The binder covered a surface of the target, a NifU family protein from Actinomycetes, where proline-rich loops and strands lie beside helices bearing hydrophobic side chains and arginines. The binder was a nanobody, numbered here sequentially along its chain.

Target sequence: MSEQSLAPIPMHPEPVSHDSLALRWVIPAGLIPCGVPVALPRPLAELFDEGLLVKALVEESAIWLWIGEGQSWSTLGVQVRSALGESLRHLDQWRIESDDETVLNLVATGVLDGPVGDVIRSHGGCVELACVTGNTVTVRMSGACSSCPAIGFTLRNRIEQEIRRRYSSLDKVLAA

Starting nanobody: EVQLVESGGGLVQAGGSLRLSCVASGIIVEDEWMAWYRQPPGNERDWVATIVGDLLEYADSVKGRFTVSRDNAKNTLYLQMNSLEPEDTATYYCWDLGSQIWGQGTLVTVSS

Predicted structure:
Amino acid sequence: MSEQSLAPIPMHPEPVSHDSLALRWVIPAGLIPCGVPVALPRPLAELFDEGLLVKALVEESAIWLWIGEGQSWSTLGVQVRSALGESLRHLDQWRIESDDETVLNLVATGVLDGPVGDVIRSHGGCVELACVTGNTVTVRMSGACSSCPAIGFTLRNRIEQEIRRRYSSLDKVLAA
Amino acid sequence: EVQLVESGGGLVQAGGSLRLSCVASGIIVEDEWMAWYRQPPGNERDWVATIVGDLLEYADSVKGRFTVSRDNAKNTLYLQMNSLEPEDTATYYCWDLGSQIWGQGTLVTVSS
């Protein structure tokens, strides 16, 4: 495929629990390095200059984008998608500072706040992030789900599987 | 208040077809960025398809088999699913980007 005739890069947004200003934009894995963007192609950079976007973070298969307070995704969504799509056509203009613990913290929090965590909470349990150290995540489980070792082991393995799906360098998930 | 109601799910044999509906109130489907997602049993919610304006996008796993459309007079989003496979078994949800509201879901079971 020539760069001039490439089909649009596949992307779709996913909501972020408890943060209506953020969307997690899923893209093909490995397009850009993980971490904190410090330089962006012009279409995205202009949105940051205008205060319409205020933060970004790159994980392996997604880019997180935060809109400014007072903005809404209903008014910005198409504009941001268009700017992101064009910016992904200029991969050489992205500059990313590596920040593995920040990325893993965000991924782990998202997994615990998402459907895996919902299953735990629906059974009277509670799970929370205790810490991230290097590539190791420590979680604290309590409530009904923590009273059976086999259930606790299965839930921790499920959490580890979901985090590893988004952060492939994950070492392990420990119980606090 | 935005509400999305999915329907049309059920049990179907592999190779069969189903059409899902998502009836919206509180938004105008024609103007919205809307999507279909599905959640296979025991798994995370996966993106299926997007419609916004004239843009239609599909996940690779459904491309060529599934089609998104809308009926603006009925304020309804559709997902036509053809050549169904057991791997398509999931609860299907519609989602509206602007409101970030999900429907309640409709279960599709594809038996071999």

At the outset, the nanobody's W33 lay against the target's P13, W25, G77, V78 and R81, and its E57 formed a salt bridge with R81. Its CDR3 loop reached target residues P13, P15, S20 and L23. Every structure and effect on binding described here was computed, from a prediction of the interface, and none was measured. Mutations were always made in the nanobody, starting from the incumbent, the best design so far.

## Design 1: positions 33 and 98

Changing W to T at position 33 (CDR1) and G to H at position 98 (CDR3) put the design far behind in the prediction. No reliable pose emerged. Threonine probably could not cover the patch that W33 had occupied, while histidine added bulk beside the target's S74.

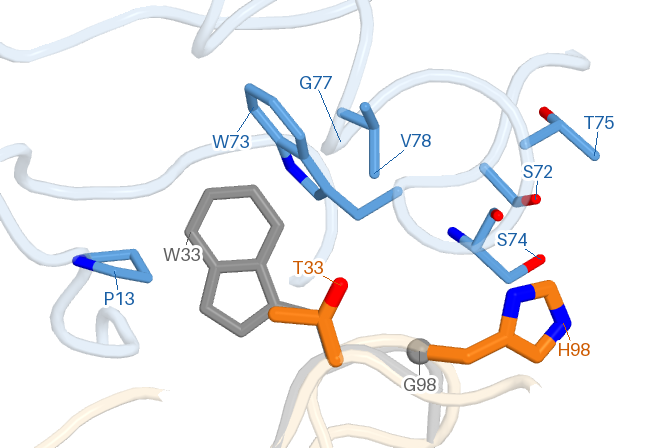
W to T at position 33 and G to H at position 98, overlaid on the incumbent's pose near P13, S74 and V78, with old side chains gray, new ones orange and target residues blue. Each close-up shows one of several predicted models, with close polar atoms joined by dashes; some don't hold up in repeat predictions, and the text doesn't count them.

## Design 2: positions 57 and 98

E to D at position 57 (CDR2), with G to M at position 98, was strongly disfavored by the calculation. The binding mode became uncertain. Aspartate kept the charge that had paired with the target's R81 but shortened its reach, and methionine may have crowded S74.

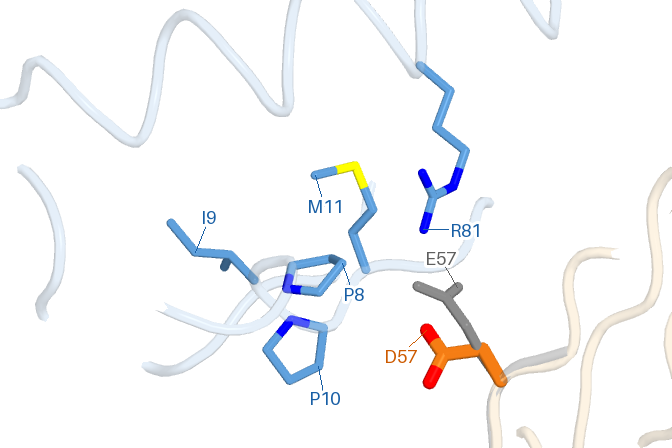
E to D at position 57, overlaid on the incumbent's pose near the target's P10, M11 and R81.

## Design 3: positions 55 and 97

The prediction fell sharply with L to F at position 55 (CDR2) and L to K at position 97 (CDR3). The nanobody could not be placed with confidence. L55 had only grazed the target's R81, whereas L97 had rested on P13 and L23, a nonpolar setting that plausibly suited a charged lysine poorly.

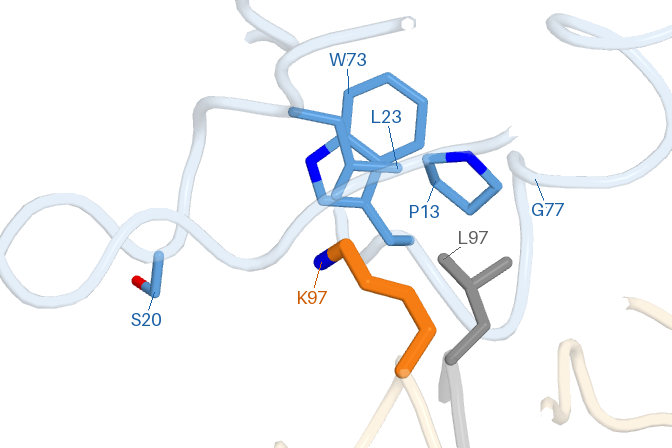
L to K at position 97, with the target's P13, L23 and W73.

## Design 4: positions 98 and 100

G to S at position 98 and Q to G at position 100, both in CDR3, came out far behind in the prediction. Again the pose was unresolved. Glycine removed the side chain of a residue that had hydrogen-bonded to the target's S20 backbone, and serine may have restricted the loop near S74.

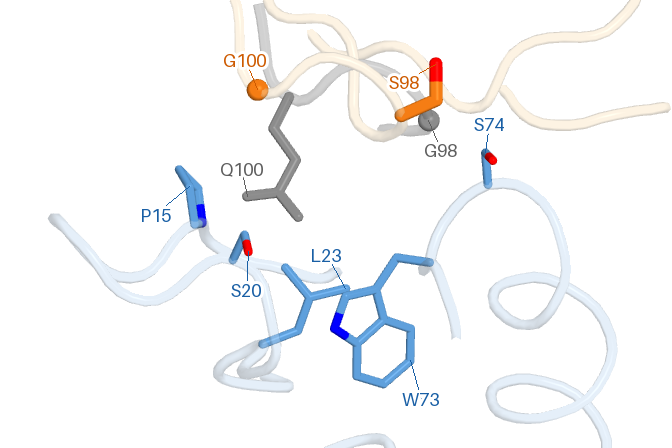
G to S at position 98 and Q to G at position 100, near the target's S20 and S74.

## Design 5: positions 55 and 57

The calculation heavily disfavored L to Y at position 55 combined with E to P at position 57. It offered no dependable complex. Proline could not keep the salt bridge to the target's R81 and may have distorted CDR2, leaving tyrosine's effect unknown.

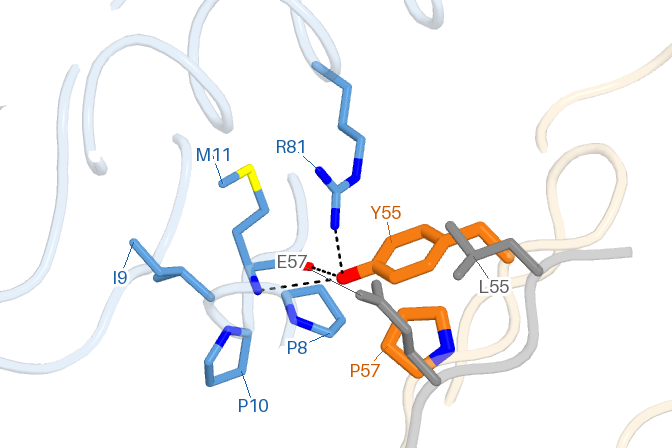
L to Y at position 55 and E to P at position 57, near the target's P10 and R81.

## Design 6: positions 52, 57 and 100

A design carrying V to W at position 52 (CDR2), E to D at position 57 and Q to F at position 100 finished far behind in the prediction. With no trustworthy pose, the cause was open. Tryptophan may have been too large beside the target's V78, and phenylalanine lacked glutamine's polar group for the S20 backbone. The starting design remained the incumbent.

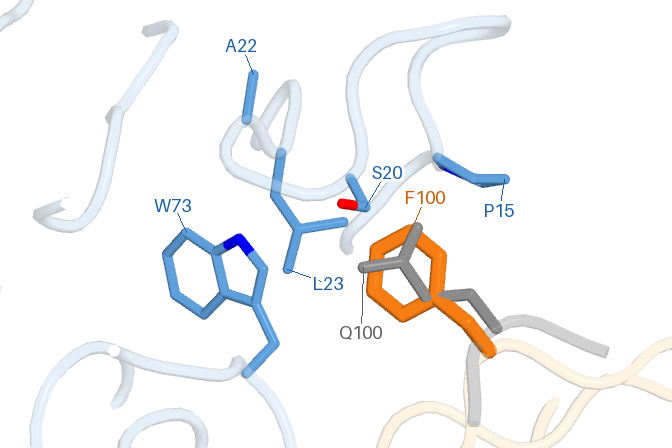
Q to F at position 100, near the target's S20, A22 and L23.

## Design 7: positions 33 and 55

W to M at position 33, with L to F at position 55, came out ahead in the prediction. Flexible methionine settled against the target's W73 and G77, giving up tryptophan's broader footprint, while phenylalanine lay on R81 and S82, which leucine had scarcely reached. An aromatic face is well suited to arginine's flat, charged end.

Elsewhere, the nanobody's V52 met V78, its T50 met P13, and its E44 left the like-charged E162 and formed a salt bridge with R158. These gains apparently outweighed the lost hydrogen bonds from Y37 and G42 to the target. Both mutations entered the incumbent.

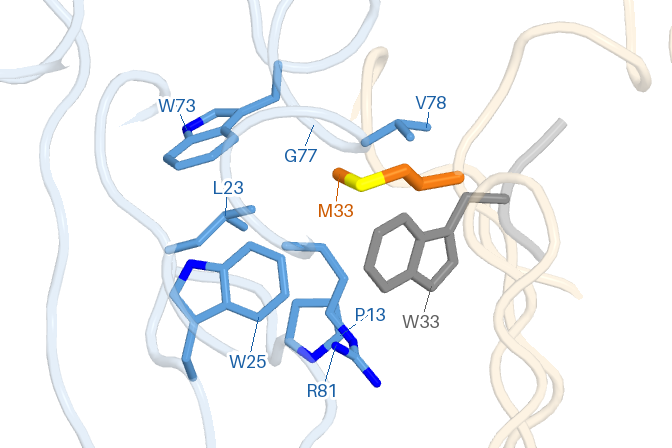
W to M at position 33, among the target's P13, W25, W73 and G77.

## Design 8: positions 32, 52 and 55

The calculation disfavored the combination of E to H at position 32 (CDR1), V to Q at position 52 and F to L at position 55. Histidine found no stable partner, glutamine kept the target's V78 but lost R81, and leucine kept R81 but lost S82. The salt bridge from the nanobody's E44 also disappeared. Poorer coverage of the helix around R81 was a likely contributor.

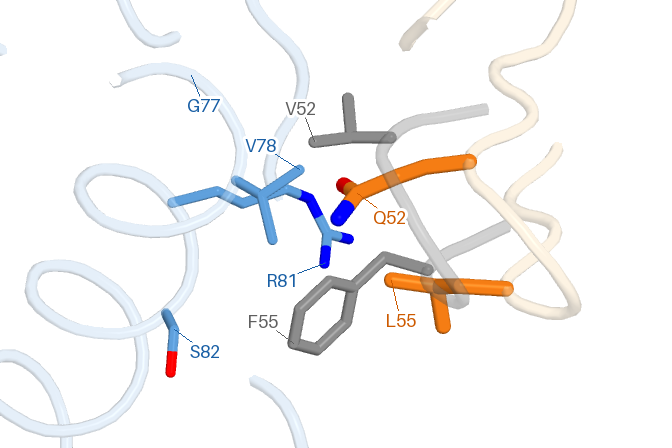
V to Q at position 52 and F to L at position 55, beside the target's V78, R81 and S82.

## Design 9: positions 53 and 55

With G to F at position 53 (CDR2) and F to M at position 55, the design dropped far behind in the prediction. The new ring reached the target's V78, but methionine only brushed R81, and the nanobody's E44 exchanged R158 for R165. A ring at position 53 seemingly could not replace one at position 55.

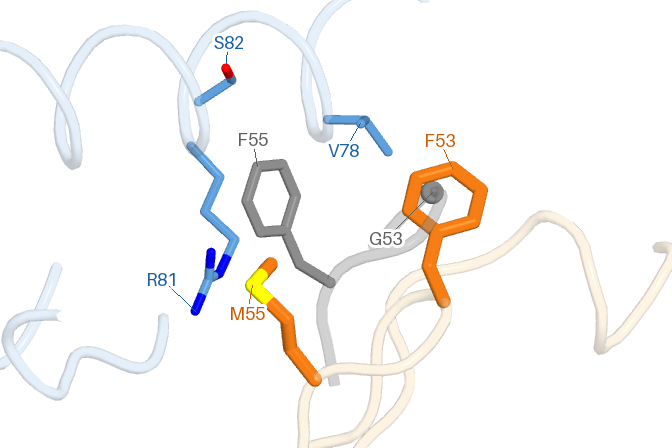
G to F at position 53 and F to M at position 55, beside the target's V78, R81 and S82.

## Design 10: positions 32, 57 and 99

The calculation favored E to Y at position 32, E to D at position 57 and S to N at position 99 (CDR3), made together. Aspartate gave up glutamate's contact with the target's P10 but kept the R81 salt bridge and added a hydrogen bond to the M11 backbone. Neither Y32 nor N99 touched the target consistently, so contacts did not explain any part they played.

All three were carried forward. Aspartate had also appeared in designs 2 and 6, suggesting that its companions or the earlier background accounted for those results.

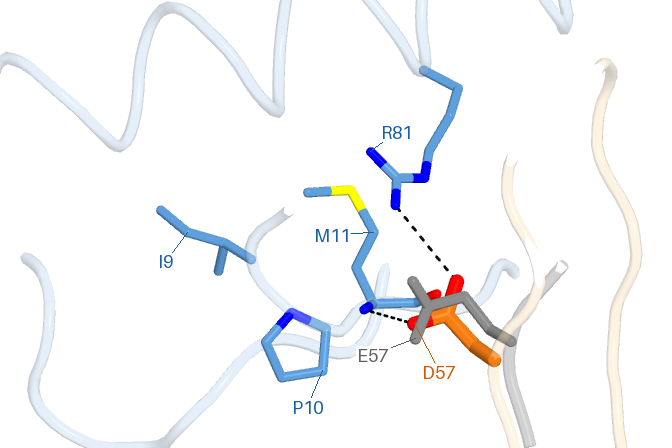
E to D at position 57, with the target's P10, M11 and R81.

## Design 11: positions 55 and 97

F to W at position 55 and L to A at position 97 moved the design ahead in the prediction. Tryptophan held the target's R81 and S82, though not P8, which phenylalanine had also reached. Alanine relinquished leucine's packing on P13 and L23, only grazing P13 and W73.

The nanobody's M33 and V52 now reached P13, and its T50 reached H12, perhaps because the smaller residue allowed a closer fit. This design became the incumbent despite losing the salt bridge between its D57 and R81.

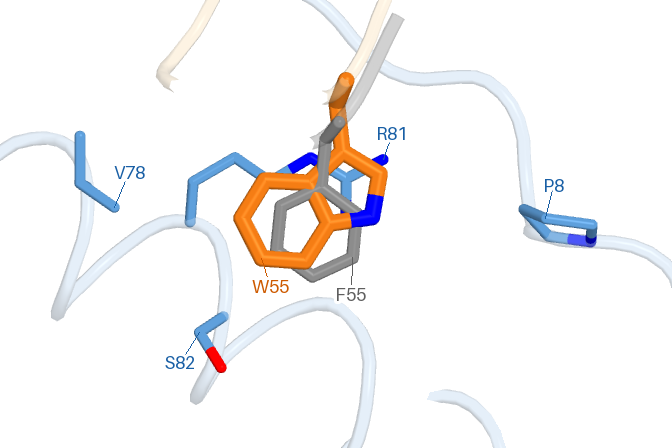
F to W at position 55, beside the target's P8, R81 and S82.

## Design 12: positions 53 and 55

G to L at position 53, paired with W to S at position 55, was disfavored by the calculation. Leucine gained the target's V78, but serine made little contact with R81, and the nanobody's M33 and V52 withdrew from P13. The D57 salt bridge returned, apparently without compensating for the lost packing.

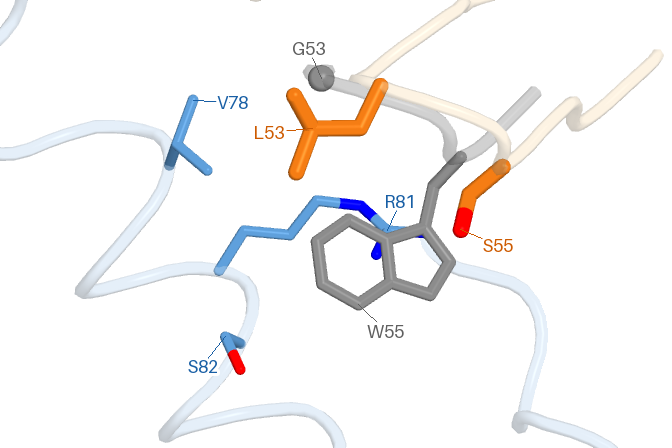
G to L at position 53 and W to S at position 55, beside the target's V78, R81 and S82.

## Design 13: positions 31, 53 and 100

Behind the incumbent in the prediction came D to W at position 31 (CDR1), with G to N at position 53 and Q to K at position 100. Tryptophan lost aspartate's contact with the target's V78, which asparagine now touched. Lysine hydrogen-bonded to the backbone of D19 and A22 instead of S20. The nanobody's M33 and V52 again left P13, which may have mattered more than the new bonds.

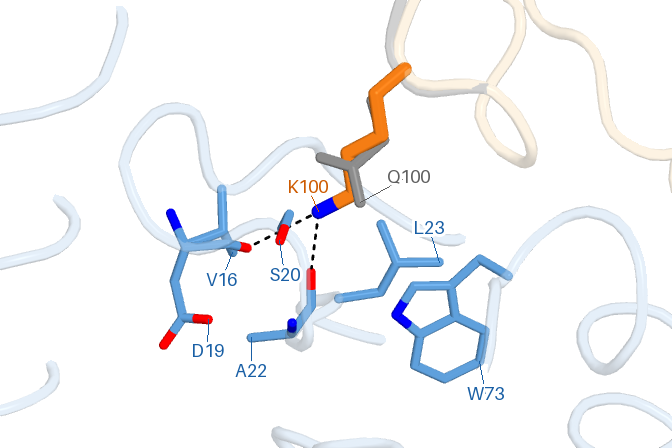
Q to K at position 100, near the target's D19, S20 and A22.

## Design 14: positions 52, 55 and 97

V to Y at position 52, W to Y at position 55 and A to T at position 97 were together strongly disfavored by the calculation. Both tyrosines hydrogen-bonded to the target's R81, and threonine rested on P13. However, position 52 lost P13, position 55 lost S82, and the nanobody's E44 approached the like-charged E162. The added bulk at position 52 may have displaced the binder.

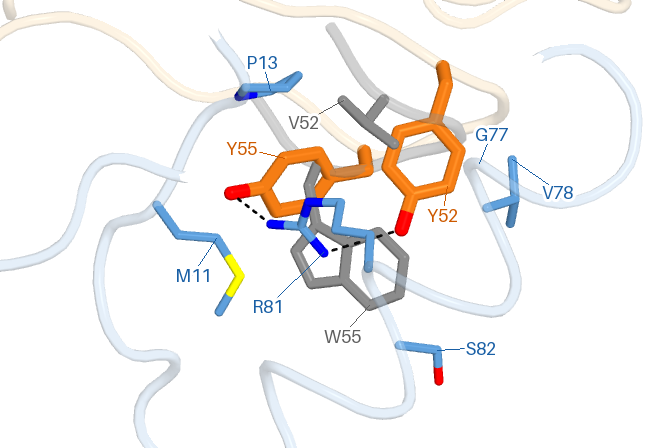
V to Y at position 52 and W to Y at position 55, near the target's P13, R81 and S82.

## Design 15: positions 52 and 57

V to A at position 52 and D to T at position 57 left the design behind in the prediction. Threonine preserved the hydrogen bond to the target's M11 backbone, although it removed a negative charge. Alanine scarcely reached V78, where valine had spanned P13, V78 and R81, making lost packing the likelier cause.

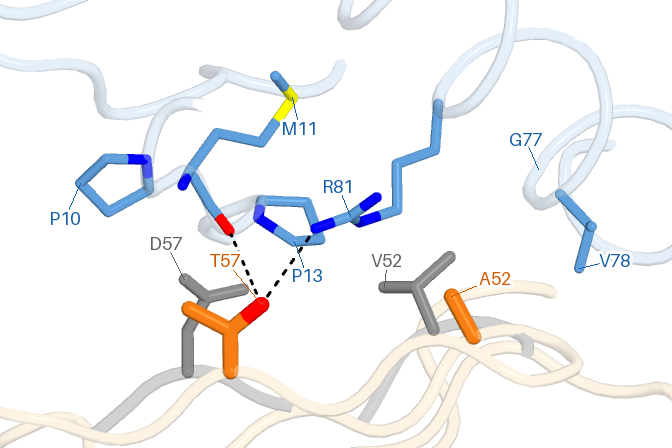
V to A at position 52 and D to T at position 57, near the target's M11, P13 and V78.

## The resulting interface

Design 11 was the best overall, far ahead of the start in the prediction and with a confidently modelled interface. It carried the new residues Y32, M33, W55, D57, A97 and N99.

Final nanobody: EVQLVESGGGLVQAGGSLRLSCVASGIIVEDYMMAWYRQPPGNERDWVATIVGDWLDYADSVKGRFTVSRDNAKNTLYLQMNSLEPEDTATYYCWDAGNQIWGQGTLVTVSS

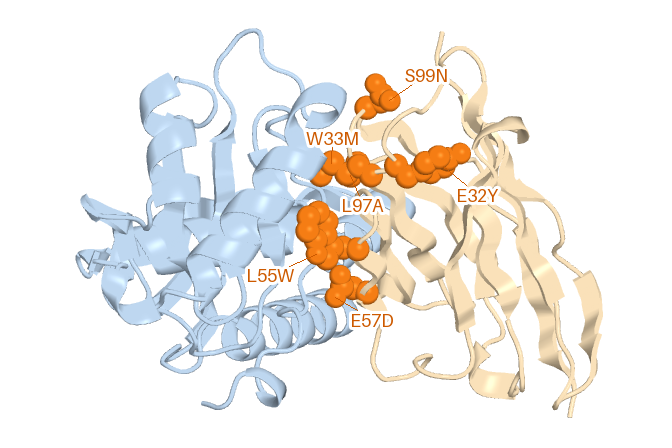
The final complex, with the target pale blue, the nanobody pale orange and the side chains that differ from the start as orange spheres.

Because mutations were always made in groups, the preferences at single positions remained inferences. The predictions favored close nonpolar packing around the target's P13, supplied by the nanobody's flexible M33, compact V52 and aromatic W95, with a small alanine at position 97. They also favored phenylalanine or tryptophan at position 55, lying across the target's R81 and S82.

Polar contacts completed the modelled interface. The nanobody's D57 bonded to the M11 backbone, its Q100 to the S20 backbone and its G98 to the S74 backbone, while its E44 paired with R158. The predictions argued against replacing G53, G98 or Q100, resizing V52, shrinking position 55 or placing lysine at position 97. On this surface, added hydrogen bonds or salt bridges did not rescue designs that gave up packing on P13 and the helix bearing R81.